Side-chain variants of a minibinder against cyanobacterial S-adenosylmethionine decarboxylase

A tryptophan on a β-strand near the C-terminus marked the binding site on the target, S-adenosylmethionine decarboxylase from Cyanobacteriota. In the starting design, a 63-residue minibinder, strand 1 paired with this target strand, while strand 5 lay along the target loop preceding it.

Target sequence: MPVIRSHHLSAILTVSPRFVSWQEVDFLALLKEAVSAAQLTAVGEVAHTFQPQGISVALLLAESHVALHFWPDLQKVAIDIHVCDYQQENQHKAEHLAELLTAKLTDPNLRAVKATDPAPVWHYLSASG

Starting binder sequence: RVKFPKDDRLIAFIDGKRLEARVADATVEQPDGSDFAIVRFSVTDDGERYDQVAELLASNVYQ

A model of the two together, with the target as the first chain:
Amino acid sequence: MPVIRSHHLSAILTVSPRFVSWQEVDFLALLKEAVSAAQLTAVGEVAHTFQPQGISVALLLAESHVALHFWPDLQKVAIDIHVCDYQQENQHKAEHLAELLTAKLTDPNLRAVKATDPAPVWHYLSASG
Amino acid sequence: RVKFPKDDRLIAFIDGKRLEARVADATVEQPDGSDFAIVRFSVTDDGERYDQVAELLASNVYQ
């Protein structure tokens, strides 16, 4: 069996206050737009709204996925991106998706304001098996 | 499969640039009872150092 390399990116982002009222459909649309712009292909989607709060959405991509979890009371999202190198090297698409999601979800004025505020940073891991 | 934390990277997208650091070079702490780790590190852009603070899921850092 050939060795398949995968690229995993994850982040905790503090998001703009404008997202507080967003619903599943809004987050799915945001993910779909970013995935398309990163030249990745969505092949399925799931979403769930939790009580008392929280939204989870995910897109299944061709041998890949992206998931987003939103905590409105914390104004944070957790994002996981997993992209495999099937037939071509795809690290640049995974990183482009991360960059696009950062731009769509975070406010540039907020993320640069204070030294104690977390920056929009992604943890990157490459694996092969 | 066991992760190899020495090879893990931290990537920041700042002013249209991709800047990275090694997780192995970062200072990591996890407040008691938190699912998040606080990560402090430096990135270099065109010879200048920038200190960064980030939050990550603790499970992604300590595996």
């Amino acid at each position: 069996m050939p060795v398949i390399r995968s690229h995993h990116l994850s982040a905790i982002l503090t998001v703009s206050p404008r997202f507080v009222s967003w619903q599943e459909v809004d987050f799915l649309a945001l993910l779909k737009e970013a995935v398309s712009a990163a030249q990745l292909t969505a092949v399925g989607e799931v979403a769930h709204t939790f009580q008392p709060q929280g939204i989870s959405v995910a897109l299944l991509l061709a041998e890949s996925h992206v998931a987003l979890h939103f905590w409105p009371d914390l104004q944070k999202v957790a994002i996981d991106i997993h992209v495999c190198d099937y037939q071509q090297e795809n690290q640049h698409k995974a990183e482009h998706l991360a960059e696009l999601l950062t731009a769509k979800l975070t406010d540039p004025n907020l993320r640069a304001v204070k030294a104690t505020d977390p920056a929009p940073v992604w943890h990157y891991l490459s694996a092969s098996g | 499969r066991v992760k190899f934390p020495k090879d893990d990277r931290l990537i920041a997208f700042i002013d249209g640039k991709r800047l990275e650091a090694r997780v192995a070079d970062a200072t990591v702490e996890q407040p008691d009872g938190s699912d998040f780790a606080i990560v402090r590190f430096s990135v270099t852009d065109d010879g200048e150092r920038y200190d960064q603070v980030a939050e990550l899921l603790a499970s992604n850092v300590y595996q």

All structures were predicted by computer, and all outcomes were calculated from their interfaces rather than measured. Each candidate was made from, and compared with, the best design at that point, called the parent. Mutations were always in the binder.

(1) Leu10→Val shortened a strand 1 side chain that rested against target Val121 and His123. Against the parent, the mutation was predicted to give a poorer binder. The candidate could not be placed reliably on the target, so its contacts were unknown. Valine may have lacked the reach to cover the same surface.

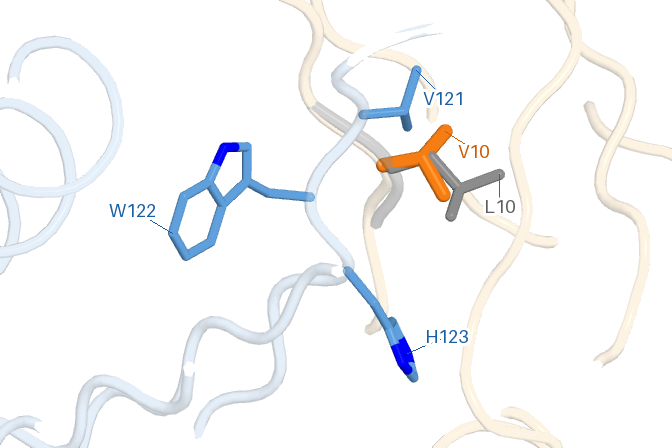
Leu10→Val near target Val121, Trp122 and His123, with the old side chain gray, the new one orange and target residues blue. The close-ups each come from a single predicted structure, whose polar contacts are dashed; the text goes by what most predictions agree on, which may be fewer bonds.

(2) Val53→Ile enlarged a strand 5 residue that shared a backbone hydrogen bond with target Ala119. The modelled interaction kept about the strength of the parent's, and the parent was retained. Isoleucine preserved the bond and reached target Pro118, a contact that apparently added little.

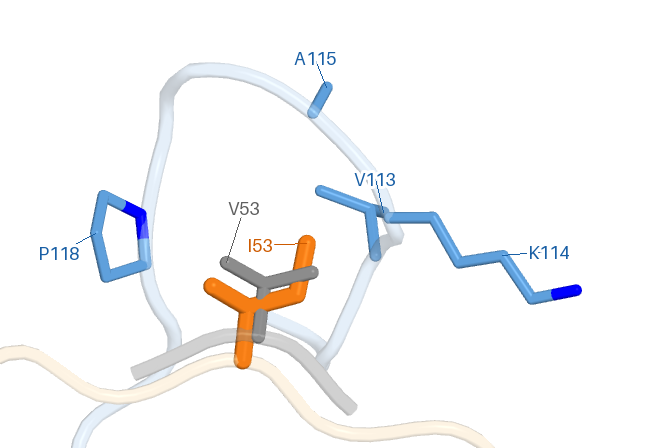
Val53→Ile with target Val113, Lys114, Ala115 and Pro118.

(3) Asp8→Ser removed the charge from a loop residue that hydrogen-bonded to target His123 and lay against both it and Leu125. Predicted affinity was higher, and the candidate became the parent. Serine kept these contacts, and binder Pro5 now met target Leu125. A small, neutral side chain may have let the loop settle closer, although the contacts at position 8 itself did not explain the gain.

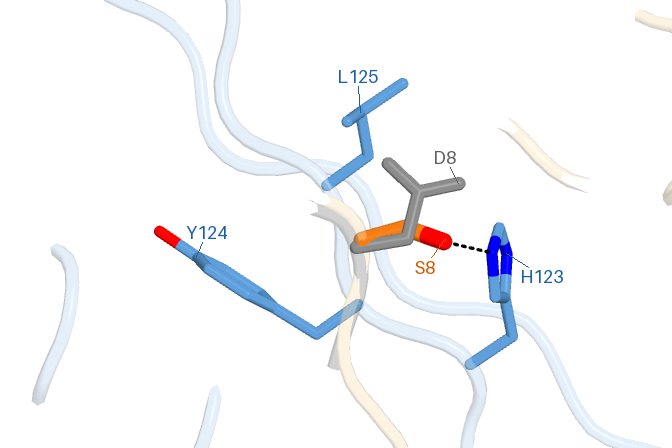
Asp8→Ser with target His123, Tyr124 and Leu125.

(4) Ala12→Leu and Asp15→Gly were made together. Ala12, in strand 1, only grazed target Pro120 and Val121, and Asp15, in a loop, had no lasting contact with the target. In computed binding, the advantage went to the candidate, and both mutations were carried forward. Leu12 packed against target Pro120, while Gly15 made no persistent contact. Covering the nonpolar proline ring was a plausible cause, but it could not be separated from an effect of glycine on the loop.

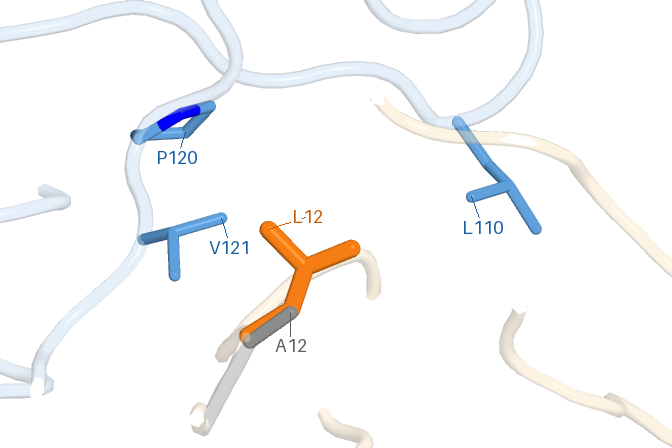
Ala12→Leu with target Leu110, Pro120 and Val121.

(5) Ser8→Phe put an aromatic ring in place of the serine that hydrogen-bonded to target His123 and touched Leu125. Relative to the parent, it seemed in the prediction to disfavor complex formation and was set aside. Phenylalanine still touched target His123 but lost the hydrogen bond and the Leu125 contact. Binder Phe4 also left target His123, although binder Leu12 gained target Ala119. The position probably suited a small side chain able to hydrogen-bond, as both serine and aspartate were.

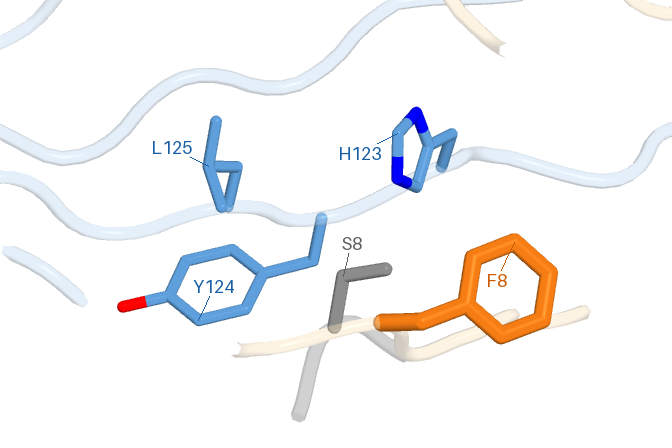
Ser8→Phe with target His123, Tyr124 and Leu125.

(6) Ile11→Leu was combined with Tyr50→Asp. Ile11, in strand 1, paired through its backbone with target Trp122 and leaned on Tyr124; Tyr50, in strand 5, contacted target Leu110. According to the model, the pair probably impaired recognition severely, and neither mutation was kept. No reliable bound arrangement emerged. Both residues favor β-strands less than those they replaced, and aspartate also removed an aromatic surface, so either could have been responsible.

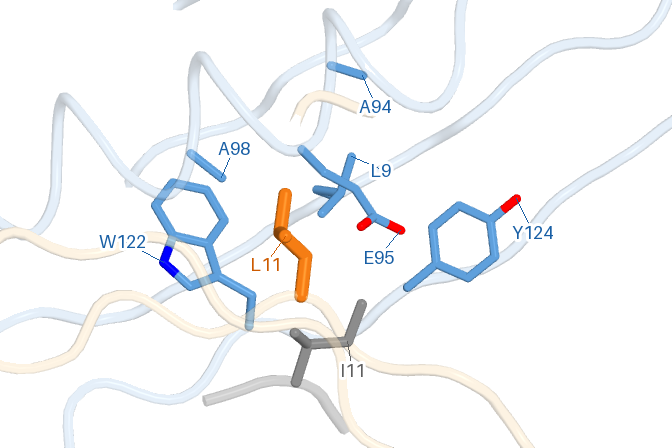
Ile11→Leu, with the candidate laid onto the parent's pose, beside target Leu9, Ala94, Glu95, Ala98, Trp122 and Tyr124.

(7) Val53→Arg and Glu55→Val altered strand 5, where Val53 bonded to the backbone of target Ala119, and Glu55 formed a salt bridge with target Lys76 and touched Pro118. The mutations were predicted to leave the binder about as good as the parent, which stayed in place. Arg53 kept the backbone bond, and Val55 lay against target Ile12. Binder Ile14 gained target Arg111 and Ala112, and binder Tyr50 gained target Val113. The added packing may have offset the lost salt bridge.

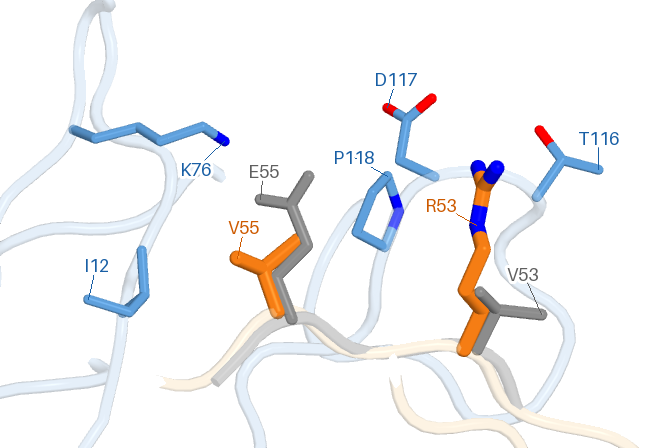
Val53→Arg and Glu55→Val with target Ile12, Lys76, Thr116, Asp117 and Pro118.

(8) Leu12→Phe and Leu56→Tyr introduced aromatic rings where leucines had contacted target Pro120 and His123, respectively. The modelled interaction lost strength against the parent, and both leucines were retained. Phe12 spread over target Ala119, Pro120 and Val121, while Tyr56 packed against target Val121 and His123 and hydrogen-bonded to their backbone. Binder Ile14, Phe36 and Tyr50 also gained contacts. These additions did not explain the decline, which could not be assigned to either ring.

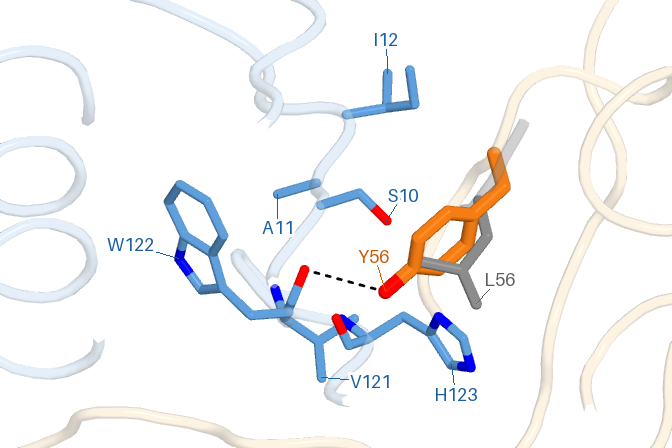
Leu56→Tyr with target Ser10, Ala11, Ile12, Val121, Trp122 and His123.

(9) Phe36→Met and Tyr50→Ser removed a strand 4 ring that sat on target Ile12 and a strand 5 ring that sat on target Leu110. Predicted affinity was far lower than the parent's, and the candidate was dropped. Its position on the target was too uncertain to interpret. Tyr50 had also been replaced in candidate 6, which hinted that it supported the interface or the fold, but neither candidate isolated its role.

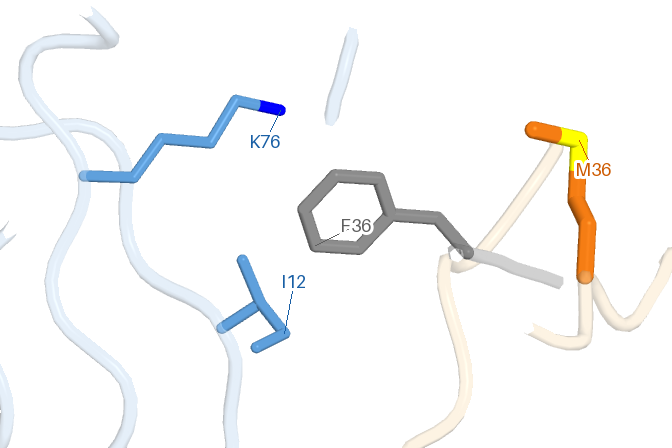
Phe36→Met, with the candidate laid onto the parent's pose, beside target Ile12 and Lys76.

(10) Arg9→Ser shortened a strand 1 residue that paired with the backbone of target Tyr124 and also packed against it. The parent held a large advantage in computed binding and was kept. Ser9 made no stable contact, and the binder slid along the target strand: binder Ile11 now paired with target Tyr124, and binder Phe13 with target Trp122. Binder Phe4, Pro5 and Ser8 lost interactions with target His123 or Leu125. The long arginine side chain, lying against the tyrosine, may have helped fix the register, meaning which residues face each other across the strands.

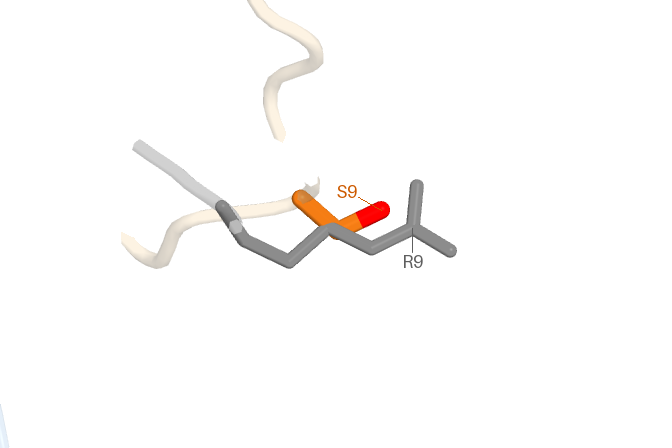
Arg9→Ser, with the parent laid onto the new pose and no target residue near enough to be drawn.

(11) Glu55→Phe replaced the acid that formed a salt bridge with target Lys76 and touched Pro118. Relative to the parent, modelled complex formation seemed essentially unaffected, and glutamate stayed. The ring lay against target Ile12, Lys76 and Pro118. As candidate 7 had suggested, this partly charged, partly nonpolar patch appeared to accept packing in exchange for an ion pair.

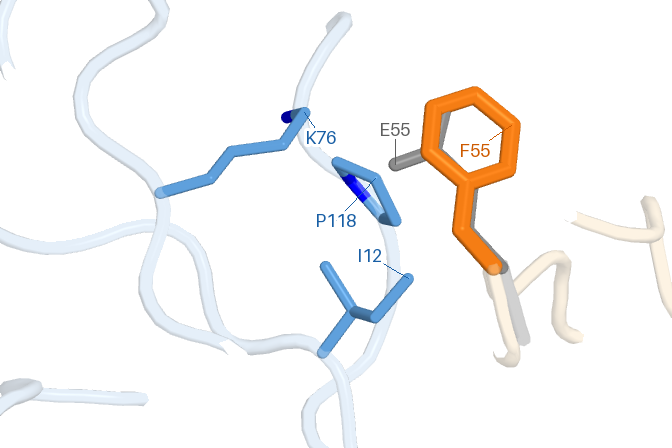
Glu55→Phe with target Ile12, Lys76 and Pro118.

(12) Val53→Asp placed an acid at the position that bonded to the backbone of target Ala119. Per the model, it probably impaired recognition greatly, and it was not adopted. The backbone bond survived, so the contacts did not account for the loss. Repulsion from nearby target Asp117, or the low strand propensity of aspartate, would fit the tolerance of isoleucine and, in a double mutant, arginine.

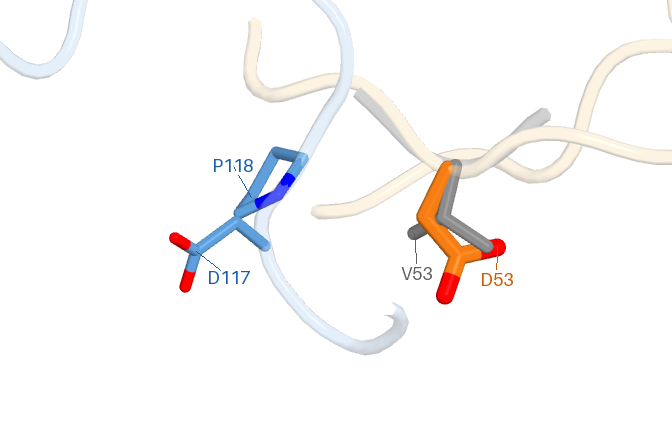
Val53→Asp with target Asp117 and Pro118.

(13) Phe13→His changed the strand 1 ring that lay against target Trp122 and the target helix bearing Glu95, Ala98 and Glu99. The mutation was predicted to give a far poorer binder, and the parent stood. The register shifted, with His13 pairing with the backbone of target Trp122 and touching target Leu9, Glu95 and Tyr124. Binder Ile11 paired with target Tyr124, and binder Pro5 and Ser8 lost contacts. The smaller, more polar ring presumably filled the space between helix and strand less well.

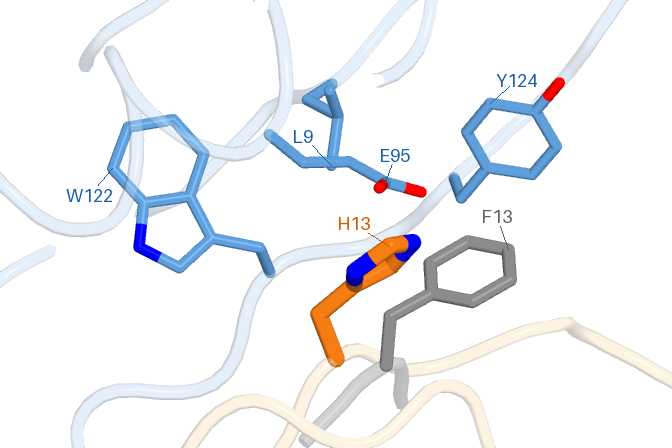
Phe13→His, with the parent laid onto the new pose, beside target Leu9, Glu95, Trp122 and Tyr124.

(14) Phe4→Leu and Ser8→Asp changed two loop residues that contacted target His123, the serine also hydrogen-bonding to it and touching Leu125. The computed interaction roughly kept its strength, and the parent was retained. Asp8 made the same contacts as serine, Leu4 had no steady partner, and binder Pro5 lost target Leu125. Given candidate 3, the preference for serine may have depended on the surrounding sequence; the contacts did not show why.

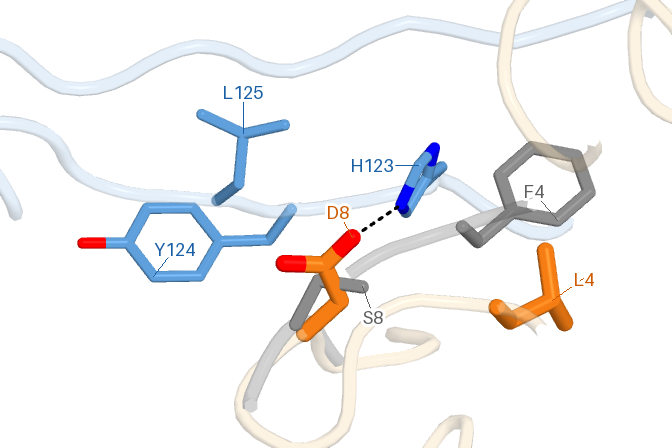
Phe4→Leu and Ser8→Asp with target His123, Tyr124 and Leu125.

(15) Leu57→Pro altered a strand 5 residue that rested on target Ile12. Predicted binding gave the advantage to the candidate, which became the parent. Proline kept that contact, and binder Leu56 now reached target Val121. Because its ring restricts the backbone, proline may have held this part of the strand in a shape that suited the target.

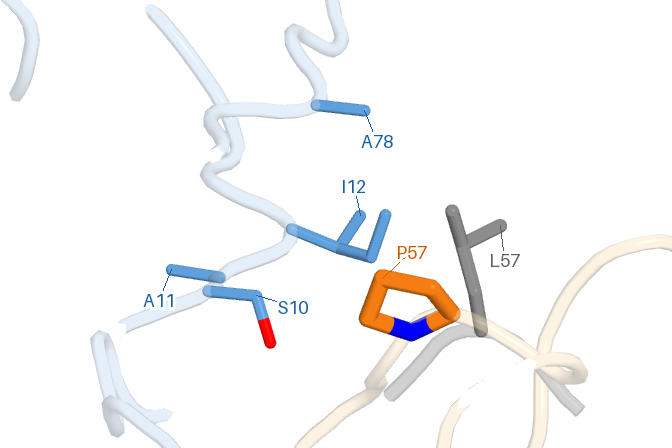
Leu57→Pro with target Ser10, Ala11, Ile12 and Ala78.

(16) Phe13→Leu substituted an aliphatic side chain for the ring contacting target Glu95, Ala98, Glu99 and Trp122. In the prediction it seemed to disfavor complex formation relative to the parent, and phenylalanine was kept. Leucine touched only target Glu95, and binder Leu12, Ala54 and Leu56 lost target Pro120, Ala119 and Val121, respectively. Hydrophobicity alone was apparently insufficient without the breadth to span helix and strand.

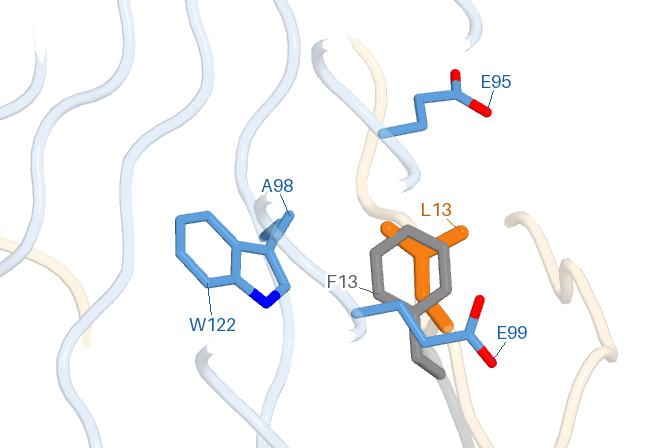
Phe13→Leu with target Glu95, Ala98, Glu99 and Trp122.

(17) Ile11→Lys put a charge on the residue that paired with target Trp122 and leaned on Tyr124. The model indicated that recognition was probably much impaired, and the parent remained. Lys11 still touched target Tyr124 but now paired with its backbone, leaving target Trp122 to binder Phe13, while binder Pro5 and Ser8 again lost contacts. A nonpolar, β-branched side chain may have been needed to hold the original register.

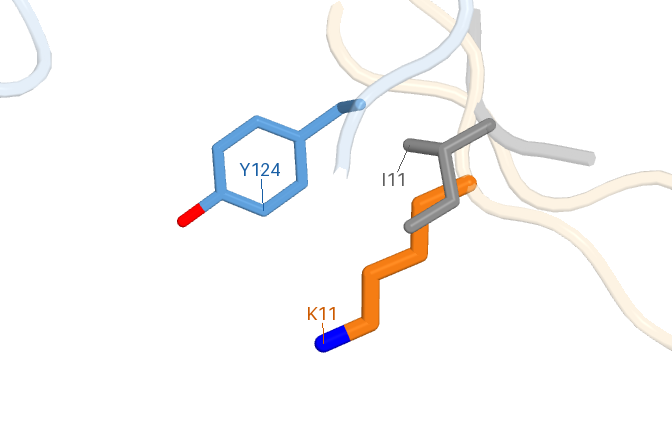
Ile11→Lys, with the parent laid onto the new pose, beside target Tyr124.

(18) Phe36→Ile reduced a side chain that, in this parent, covered target Ile12, Leu74 and Lys76. Predicted affinity was similar, and the parent was kept. Isoleucine only brushed target Ile12, Trp71 and Lys76, which suggested that close packing here contributed little.

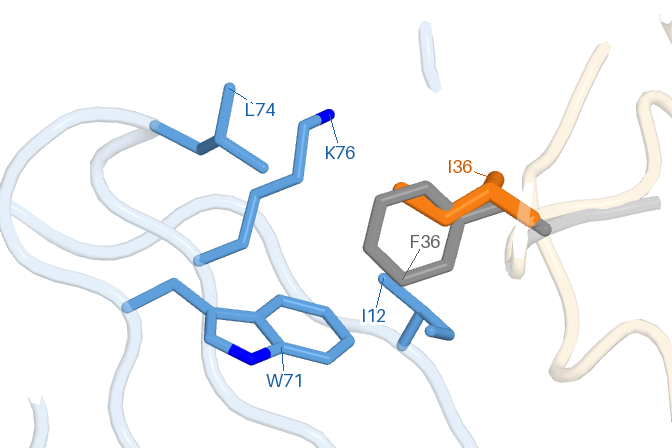
Phe36→Ile with target Ile12, Trp71, Leu74 and Lys76.

(19) Phe13→Met placed a flexible, nonpolar chain where the ring met target Glu95, Ala98, Glu99 and Trp122. Computed binding favored the parent by a wide margin, and the mutation was discarded. Met13 touched target Leu9 and Glu95 and paired with the backbone of target Trp122 in the shifted register, again at the expense of contacts by binder Pro5 and Ser8. Together with histidine and leucine, this result suggested a need for a large, flat, nonpolar ring.

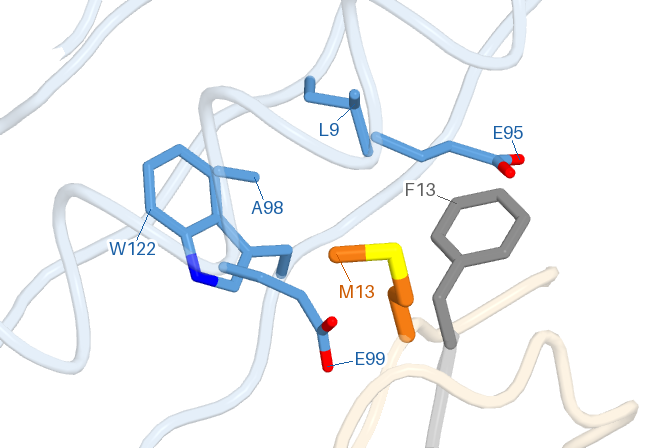
Phe13→Met, with the parent laid onto the new pose, beside target Leu9, Glu95, Ala98, Glu99 and Trp122.

The best design overall was candidate 15, which carried Asp8→Ser, Ala12→Leu, Asp15→Gly and Leu57→Pro. It was predicted to bind far better than the starting design, and its interface was modelled with confidence.

Final binder sequence: RVKFPKDSRLILFIGGKRLEARVADATVEQPDGSDFAIVRFSVTDDGERYDQVAELPASNVYQ

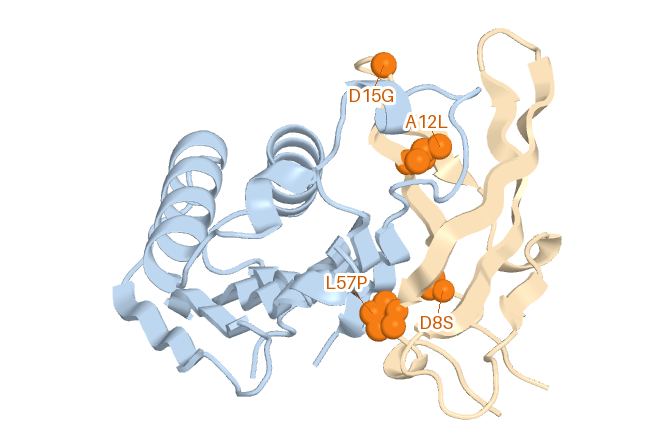
The whole final complex, with the target pale blue, the binder pale orange and side chains that differ from the start as orange spheres.

Above all, the predictions favored a binder strand paired in one register, with binder Arg9 opposite target Tyr124 and binder Ile11 opposite target Trp122. Although these bonds ran between backbones, side chains appeared to keep them aligned: long arginine at position 9, β-branched isoleucine at 11, and phenylalanine at 13 bridging target Trp122 and the helix. Leucine was preferred to valine at position 10, and leucine at 12, over target Pro120, was favored in combination with glycine at 15.

Around this strand, the predictions favored a small hydrogen-bonding residue at binder position 8 beside target His123, and proline at 57 against target Ile12, with binder Leu56 covering target Val121 and His123. Binder position 55 accepted either a salt bridge or nonpolar packing, and positions 36 and 53 tolerated isoleucine. The predictions argued against phenylalanine at 8, serine at 9, lysine at 11, aspartate at 53 and every tested replacement of Phe13. They also disfavored aromatic rings at 12 and 56 together, and both double mutants lacking Tyr50. Additional contacts did not reliably improve predicted binding, whereas every shift of register came with a large predicted loss.